Target: UDP-N-acetylglucosamine kinase (Terrabacteria group), possibly a single domain of it: MKNKGYEVQLALIATKPELSYLSTLIRYEELYILNPNQARATPKEHHDFIVNHLVDNTRQLEELAIFERIQIYQRDRSCVYDSKENTTSAAEVLQEYLFGKWSKVEEEMLKSGEERLKDLTNRNGC

Starting nanobody, numbered sequentially along the chain: QVQLVESGGGLVQAGGSLRLSCAASGASLSNALMTWFRQAPGKEREFVAAVYWAGGSTTYLPSVKGRFTISRDNAKNTVYLQMSSLKPEDTAVYYCGGIFFPSDGSGYFLLYWGQGTQVTVSS

Here is the predicted structure of the unmutated complex.
């Protein structure tokens, strides 16, 4: 029997906060179409609280060595960090992707998401 | 305000058993990884056990595997650490931790810790 002694691995998604918040709004509007009584908006303040602590919390997890492996992905599933392949800090890589320069792809995602949200809001009669 | 409150620590003779509890309030555990760590005087913090709430997957420090069992109770929003065949080297402050993944599509997480509960194993 192959007993792996299962180790905990963490996979993070490094999405710009503005894109992440937009995704929560789109998700709210999509749920509203299906079941208006169950749709719940994510408060901006709650989202901002998480974002403001995410890098420091990641650094804390690294120092505690809870995870055998930490990986960071972008939303397109590309891997931009892997603790088994890199000696750099996951927290520093996360900071760069969250708060660093915007790529052209990220700018296009923002525009596309804003149009999607506008369409959904119009369809929901708002 | 997420709070994690540990209980169940105490003094026990070697070979004995204890069950630690970690009660969570202020958040859903449905996407949480719940953990136990310990820290003995003069030593670094040491991972003990974890359970992923949704799937029930568990992992353990090798030296406690077979002696300790992490479990959960959905109705009470509580994680347990059942400790058996206790040894003096298990003496430490035991901390509950939670890594919470919002189900809002962000891909982010939050991290919370309890205050700890003392376990002392006499020889």
């Amino acid at each position: 029997m192959k007993n792996k002694g299962y180790e905990v691995q963490l996979a993070l998604i490094a999405t710009k906060p503005e894109l992440s918040y937009l995704s929560t709004l789109i998700r709210y509007e999509e749920l509203y179409i299906l079941n208006p009584n169950q749709a719940r908006a994510t408060p901006k303040e709650h989202h901002d609280f998480i974002v403001n602590h995410l890098v420091d919390n990641t650094r804390q997890l690294e120092e505690l060595a809870i995870f055998e492996r930490i990986q960071i992905y972008q939303r397109d599933r590309s891997c931009v960090y892997d603790s088994k392949e890199n000696t750099t800090s996951a927290a520093e890589v996360l900071q760069e992707y969250l708060f660093g320069k915007w790529s052209k792809v990220e700018e296009e995602m923002l525009k596309s998401g804003e149009e999607r949200l506008k369409d959904l809001t119009n369809r929901n009669g708002c | 305000q997420v709070q994690l409150v540990e209980s169940g620590g105490g003094l026990v003779q070697a070979g004995g058993s204890l069950r630690l509890s970690c009660a969570a309030s202020g958040a859903s555990l449905s996407n949480a990884l719940m953990t136990w760590f310990r820290q003995a005087p003069g030593k670094e913090r040491e991972f003990v056990a974890a359970v992923y709430w949704a799937g029930g997957s568990t992992t353990y420090l090798p030296s406690v595997k077979g002696r300790f069992t992490i479990s959960r109770d959905n109705a009470k929003n509580t994680v347990y650490l059942q400790m058996s065949s206790l040894k003096p080297e298990d003496t430490a402050v035991y901390y509950c931790g939670g890594i919470f993944f919002p189900s809002d599509g962000s891909g982010y997480f939050l991290l919370y810790w309890g205050q700890g509960t003392q376990v002392t194993v006499s020889s």

All structures here are predictions, and every effect on binding is computed from them rather than measured.

## Candidate 1

G105D+L111M+Y112D changes the binder's CDR3. G105 hydrogen-bonds through its backbone to target R75, L111 rests against target N57, Q60 and L61, and Y112 grazes target F49. The combination is predicted to be severely damaging. No reliable binding mode emerges, so contacts cannot tell us which swap is responsible, and the starting design remains the running best.

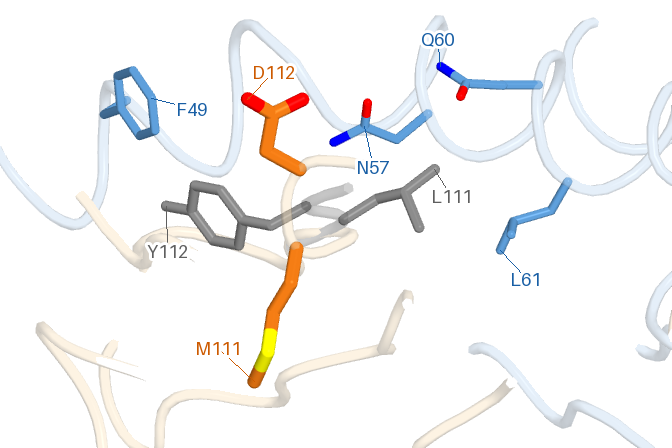
L111M and Y112D are overlaid on the earlier pose near target F49, N57, Q60 and L61, with old side chains gray, new ones orange and target residues blue. Only one of the repeated predictions is pictured each time, with dashes for its possible hydrogen bonds; the text goes by what most predictions agree on, which may be fewer bonds.

## Candidate 2

In I99G+S103E+S106A, also in CDR3, the original I99 touches target L61 and F67, while the S103 and S106 backbones bond to target R27 and R75, respectively. Predicted affinity is far lower, and the nanobody cannot be placed with confidence. Removing I99's hydrophobic side chain is one plausible cause, though it is not tested alone.

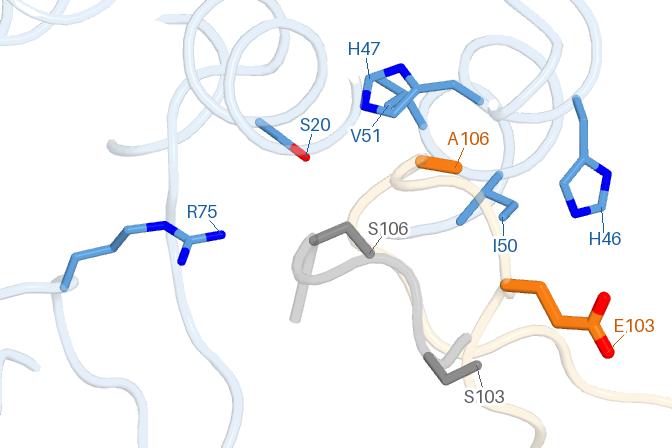
S106A and S103E are superimposed on the earlier pose, with target S20, H47, I50 and R75.

## Candidate 3

Y52R+D104N+L110M spans two loops. Y52 in CDR2 has no consistent partner; in CDR3, D104 lies against target T24, and L110 against target F49 and I50. The modelled interface improves, and all three swaps enter the running best.

N104 keeps target T24 and adds a hydrogen bond to target T42. R52 brushes target V8 and Q9, and M110 retains target I50. The new hydrogen bond may help, but the credit belongs to the set.

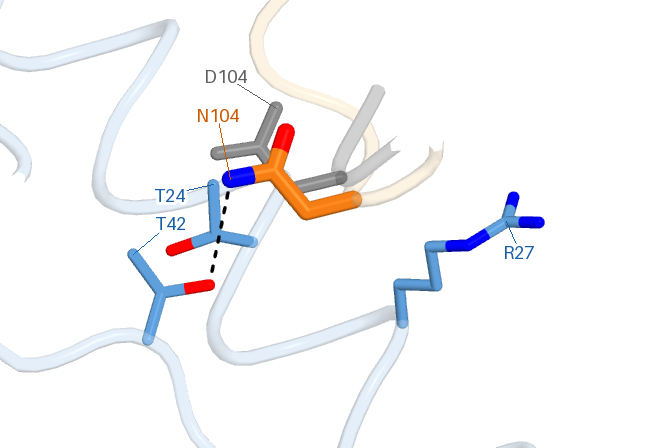
D104N is shown with target T24, R27 and T42.

## Candidate 4

L111N replaces the CDR3 leucine lying along target helix residues N57, Q60 and L61. Predicted affinity is lower. N111 still reaches target N57 and L61 but loses Q60, and its polar amide is probably a poorer neighbour for that target leucine.

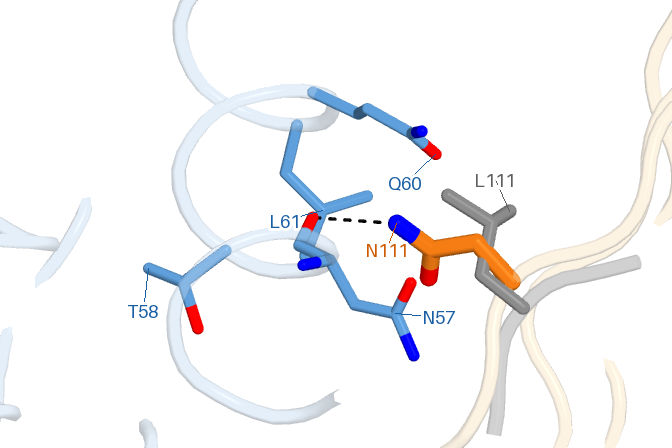
L111N appears beside target N57, T58, Q60 and L61.

## Candidate 5

G107T adds a side chain where CDR3 only skims target I13 and R75. The modelled interface deteriorates. T107 packs against target I13 and bonds to its backbone, but binder G105 and S106 lose their backbone bonds to target R75, and S106 its bond to target S20. The loop may need glycine's small size or backbone freedom here.

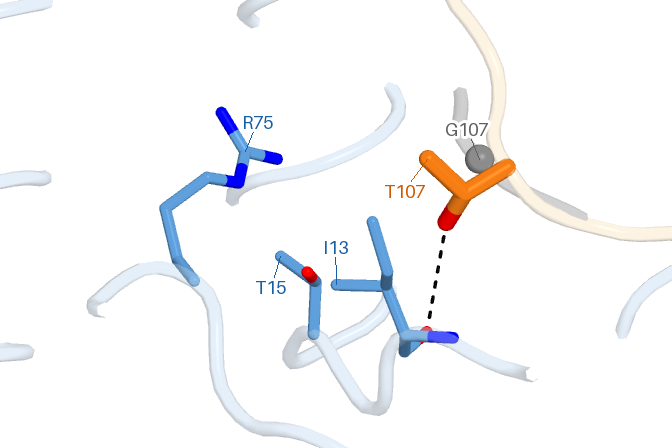
G107T is drawn with target I13, T15 and R75.

## Candidate 6

L33F+S103T alters a CDR1 leucine touching target F67 and the CDR3 serine whose backbone bonds to target R27. The pair is predicted to be damaging. Yet F33 reaches target V8 and I66 as well as F67, and T103 keeps the backbone bond, so the contacts do not explain the decline.

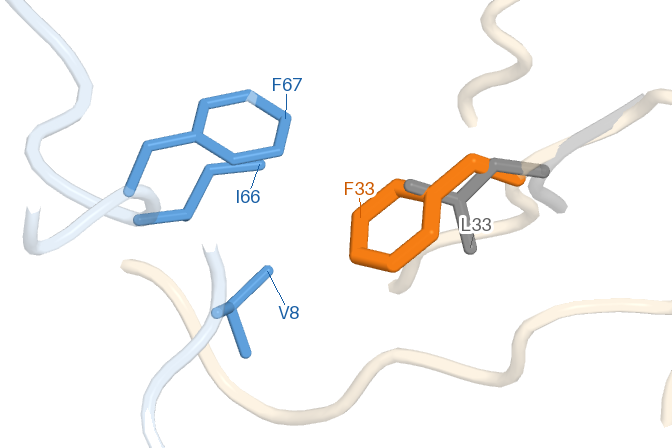
L33F is shown among target V8, I66 and F67.

## Candidate 7

S106G trims a CDR3 serine whose backbone bonds to target S20 and R75 in the running best. The swap is predicted to be tolerated, with no gain, and is not kept. G106 merely grazes target I13, and the backbone bonds from binder S103 to target R27 and binder G105 to target R75 also vanish. These bonds may contribute little net stability, perhaps because water can replace them.

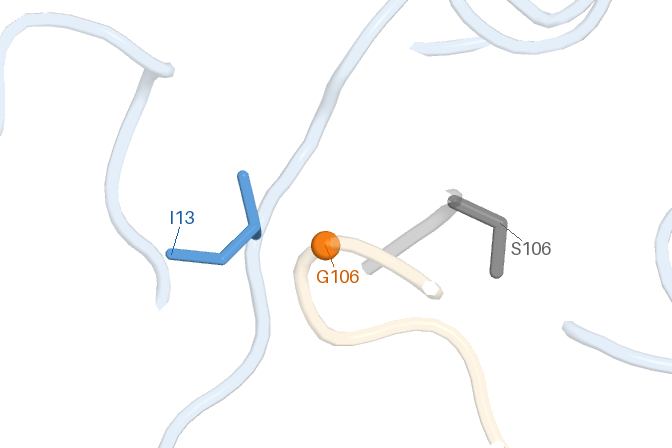
S106G is shown near target I13, with the old binder overlaid on the new pose.

## Candidate 8

S106Y puts a large ring on the same position, in place of the serine bonded to target S20 and R75. Predicted affinity is about unchanged, so serine stays. Y106 leans on target S20 and T24, while binder N104 loses its bond to target T42 and binder G105 its bond to target R75. Since glycine and tyrosine both pass, side-chain size seems to matter little here.

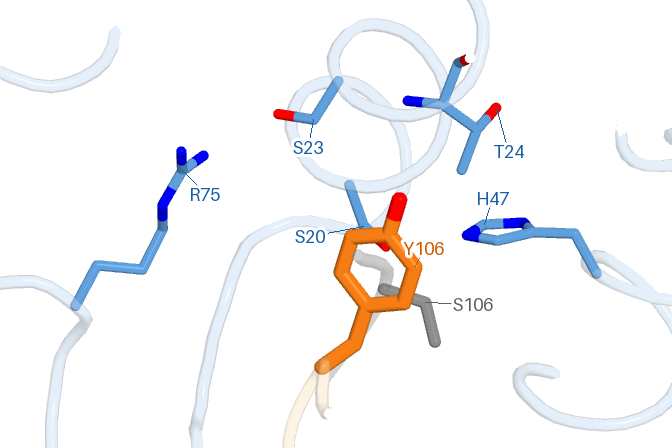
S106Y appears with target S20, S23, T24, H47 and R75.

## Candidate 9

F109N changes the CDR3 phenylalanine nestled among target L12, L54, N57, T58 and L61. This single swap is predicted to be severely damaging, leaving no dependable pose. A small polar amide probably cannot fill this leucine-rich pocket or repay the cost of shedding its water.

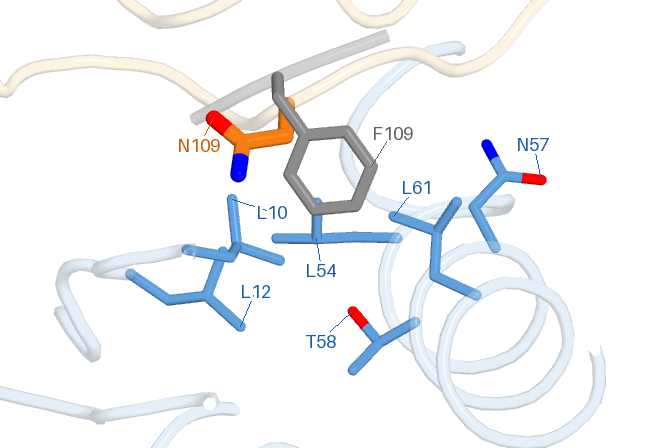
F109N is overlaid on the earlier pose among target L10, L12, L54, N57, T58 and L61.

## Candidate 10

S103D+F109Y changes that same pocket phenylalanine, along with the serine whose backbone bonds to target R27. Predicted affinity is higher, and both swaps join the running best.

D103 forms a salt bridge with target R27. Y109 keeps the ring against target L12, L54, N57 and L61, and hydrogen-bonds to the side chain and backbone of target T58. Both look chemically apt, one pairing opposite charges and the other matching a polar spot in a greasy pocket, but their contributions cannot be separated.

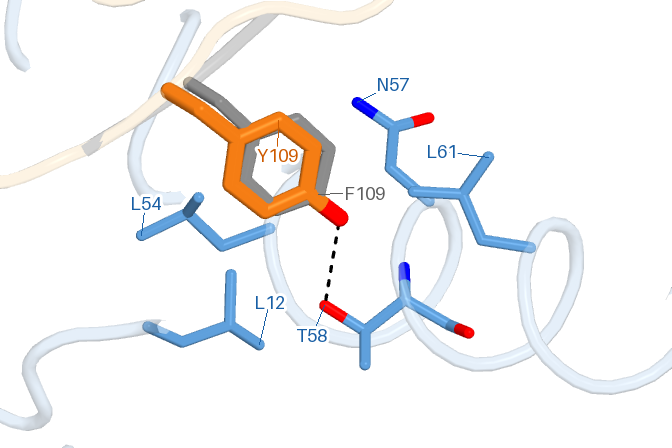
F109Y is shown with target L12, L54, N57, T58 and L61.

## Candidate 11

L33F+T59Q+N104Y touches every CDR. Beforehand, L33 contacts target F67, T59 in CDR2 contacts target G5, and N104 bonds to target T42. The modelled interface deteriorates sharply.

F33 and Q59 both settle on target V8, and Y104 finds no stable partner. Binder Y109 gains a bond to the backbone of target N57, but binder G105 and S106 lose their backbone bonds. The added bulk may unseat the loops, though no one swap can be blamed.

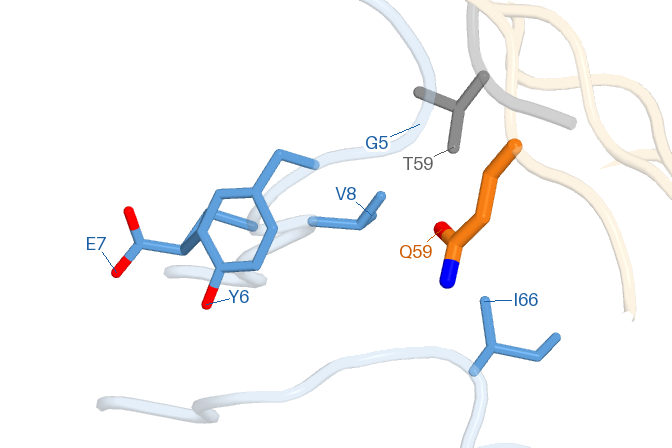
T59Q is drawn near target G5, Y6, E7, V8 and I66.

## Candidate 12

G105S+Y108K+Y112I lies within CDR3. Y108 bonds to the backbone of target T15 and is surrounded by target S20, H47, I50, V51, L54 and L98. G105 bonds to target R75, and Y112 rests on target F49. Predicted affinity is much lower.

K108 retains only target V51 and L54, S105 bonds to target R27 instead, and I112 has no lasting contact. Binder N104 and S106 also lose their hydrogen bonds. A charge replacing the ring in a largely hydrophobic pocket is the likeliest cause, though it is not isolated.

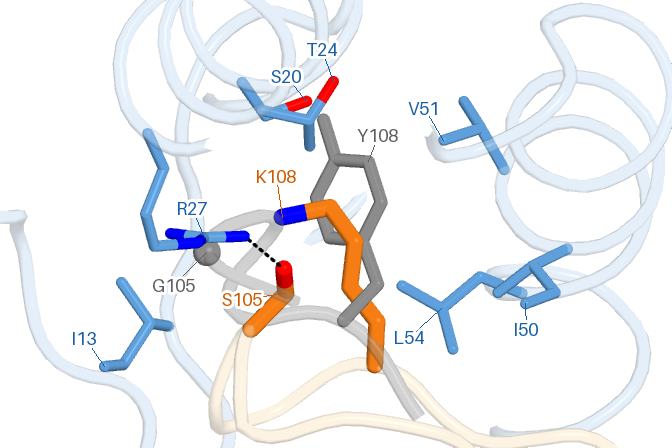
Y108K and G105S appear with target S20, R27, I50, V51 and L54.

## Candidate 13

T59S removes a methyl group from the CDR2 threonine touching target G5. The modelled interface holds about level, and the running best keeps threonine. S59 lightly brushes target Y6, E7 and V8, suggesting a loose contact to which the methyl adds little.

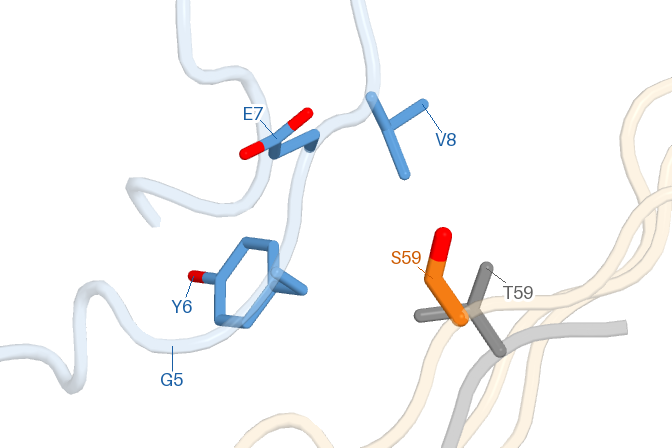
T59S is shown beside target G5, Y6, E7 and V8.

## Candidate 14

N104Y+Y108W+L111M replaces the asparagine bonded to target T42, the pocket tyrosine bonded to target T15, and the leucine on target N57 and L61. Together they are predicted to be strongly damaging.

Contacts remain plentiful: Y104 touches target T42 and I50 and bonds to target H46, M111 adds target Q60, and W108 occupies the pocket, now bonding to the backbone of target I13. However, the pose shifts and binder D103 loses its salt bridge to target R27. The larger rings may fit only by displacing the loop.

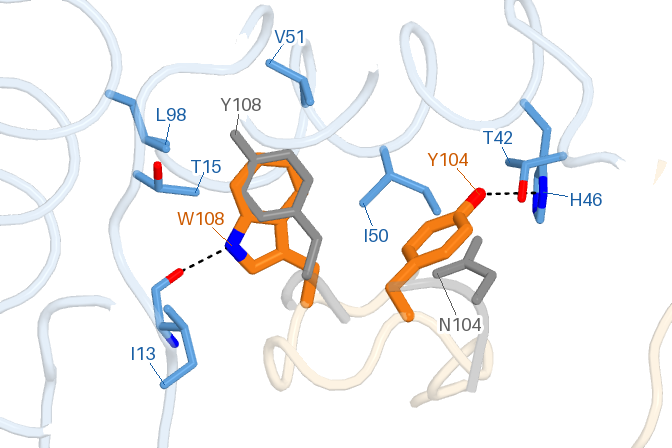
Y108W and N104Y are drawn with target I13, T15, T42, H46, I50, V51 and L98.

## Candidate 15

L111K+Y112K places lysines at the end of CDR3, where L111 meets target N57 and L61 and Y112 meets target F49. Predicted affinity is far lower, and no trustworthy pose is found. Adjacent positive charges probably suit these partly hydrophobic surfaces poorly, consistent with the decline for L111N.

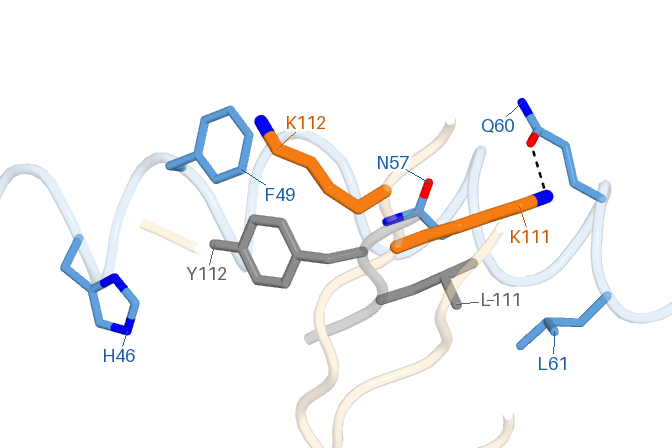
L111K and Y112K are superimposed on the earlier pose near target H46, F49, N57, Q60 and L61.

## Candidate 16

T35M lengthens a CDR1 residue that has no regular contact with the target. The swap is predicted to be advantageous and is carried into the running best. M35 just reaches target I66, binder P62 gains contact with target Y6, and binder F101 leaves target L10. The longer nonpolar chain may subtly reseat the nanobody, but such light contact does not fully explain the gain.

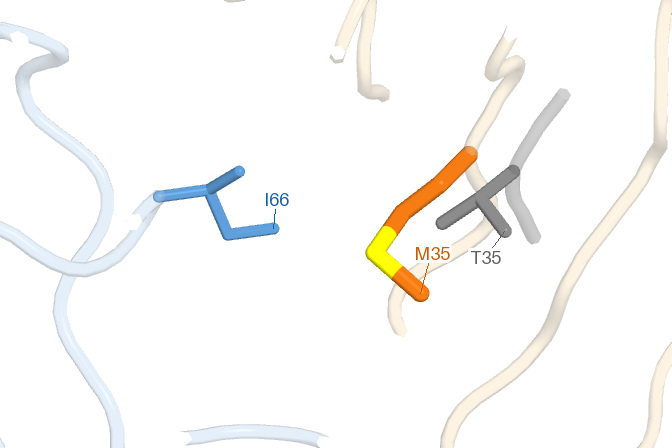
T35M is shown next to target I66.

## Candidate 17

N104L+S106L+Y108T returns to CDR3. N104 now only skims target S23, T24, R27 and T42, S106 bonds to target S20 and R75, and Y108 fills its pocket. The modelled interface deteriorates greatly.

L104 touches target T42 and L106 touches target S20 and H47, but T108 keeps only target L54. Binder R52 also loses a bond to the backbone of target Q9. Threonine is probably too short for the pocket, although the other swaps may contribute.

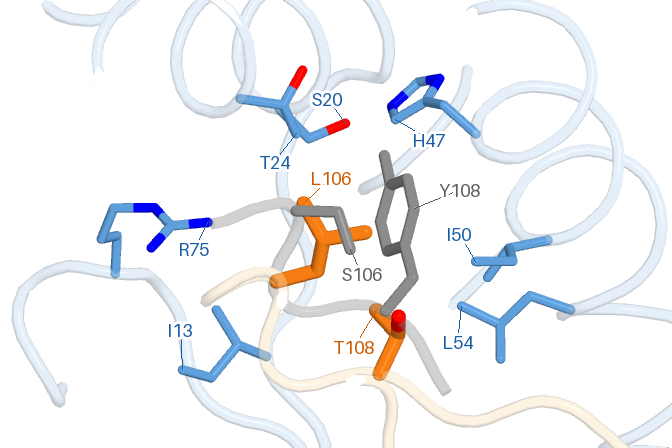
Y108T and S106L appear with target I13, S20, H47, I50, L54 and R75.

## Candidate 18

S106H+Y109M exchanges the serine bonded to target S20 and R75 and the tyrosine bonded to target T58. The pair is predicted to be highly damaging.

M109 still contacts the pocket but makes no hydrogen bond to target T58, and H106 only grazes target S23 and R75. Binder D103 loses its salt bridge and backbone bond to target R27, and binder G105 its bond to target R75. Position 106 accepts both glycine and tyrosine, so the missing ring at 109 is the stronger suspect.

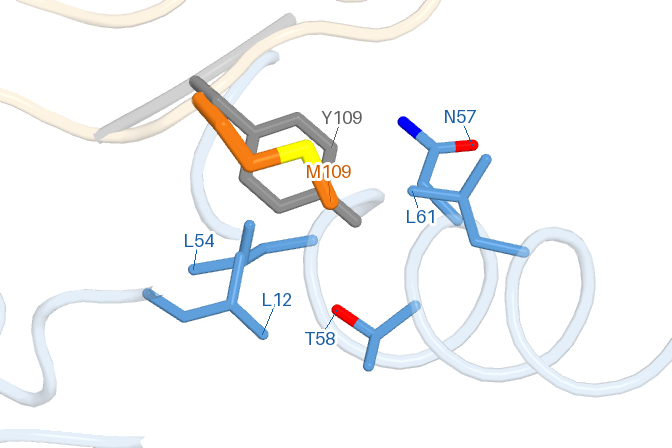
Y109M is drawn among target L12, L54, N57, T58 and L61.

## What the predictions favor

The overall best is candidate 16, which carries T35M+Y52R+S103D+D104N+F109Y+L110M and has far higher predicted affinity than the start: QVQLVESGGGLVQAGGSLRLSCAASGASLSNALMMWFRQAPGKEREFVAAVRWAGGSTTYLPSVKGRFTISRDNAKNTVYLQMSSLKPEDTAVYYCGGIFFPDNGSGYYMLYWGQGTQVTVSS

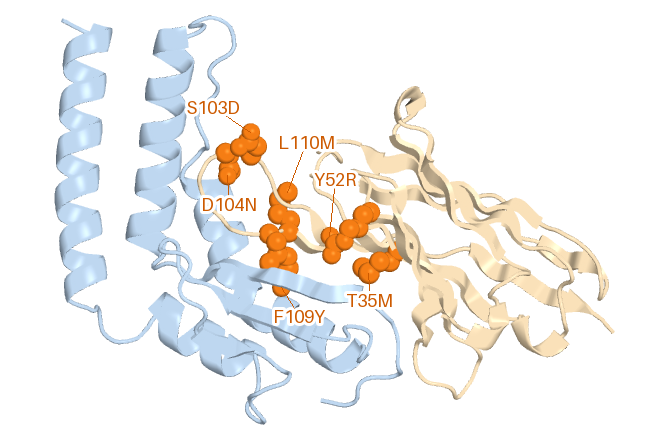
The whole final complex is shown with the target pale blue, the binder pale orange and side chains that differ from the start as orange spheres.

The predictions favor an interface built around tyrosines at binder positions 108 and 109. Y108 sits among target H47, I50, V51, L54 and L98 and bonds to the target T15 backbone. Y109 sits among target L12, L54 and L61 and bonds to target T58; phenylalanine also serves there. Binder L33, F37, F47, I99, L111 and W113 extend the nonpolar contact across target L61, L64, I66 and F67.

Around this core, single swaps favor methionine at binder position 35, glycine at 107 and leucine at 111. An aspartate at 103 facing target R27 is supported only together with Y109, and binder R52, N104 and M110 only as a group. Binder position 106 appears permissive, and 59 accepts serine.

The predictions argue against asparagine at 109 or 111 and threonine at 107. With less certainty, since these swaps come in combinations, they also disfavor replacing Y108 (even with tryptophan), losing the ring at 109, stripping the side chain from 99, charging 111 or 112, and placing aromatic rings at 33 or 104. Extra local contacts are a poor guide on their own, so check how the whole of CDR3 sits after each swap.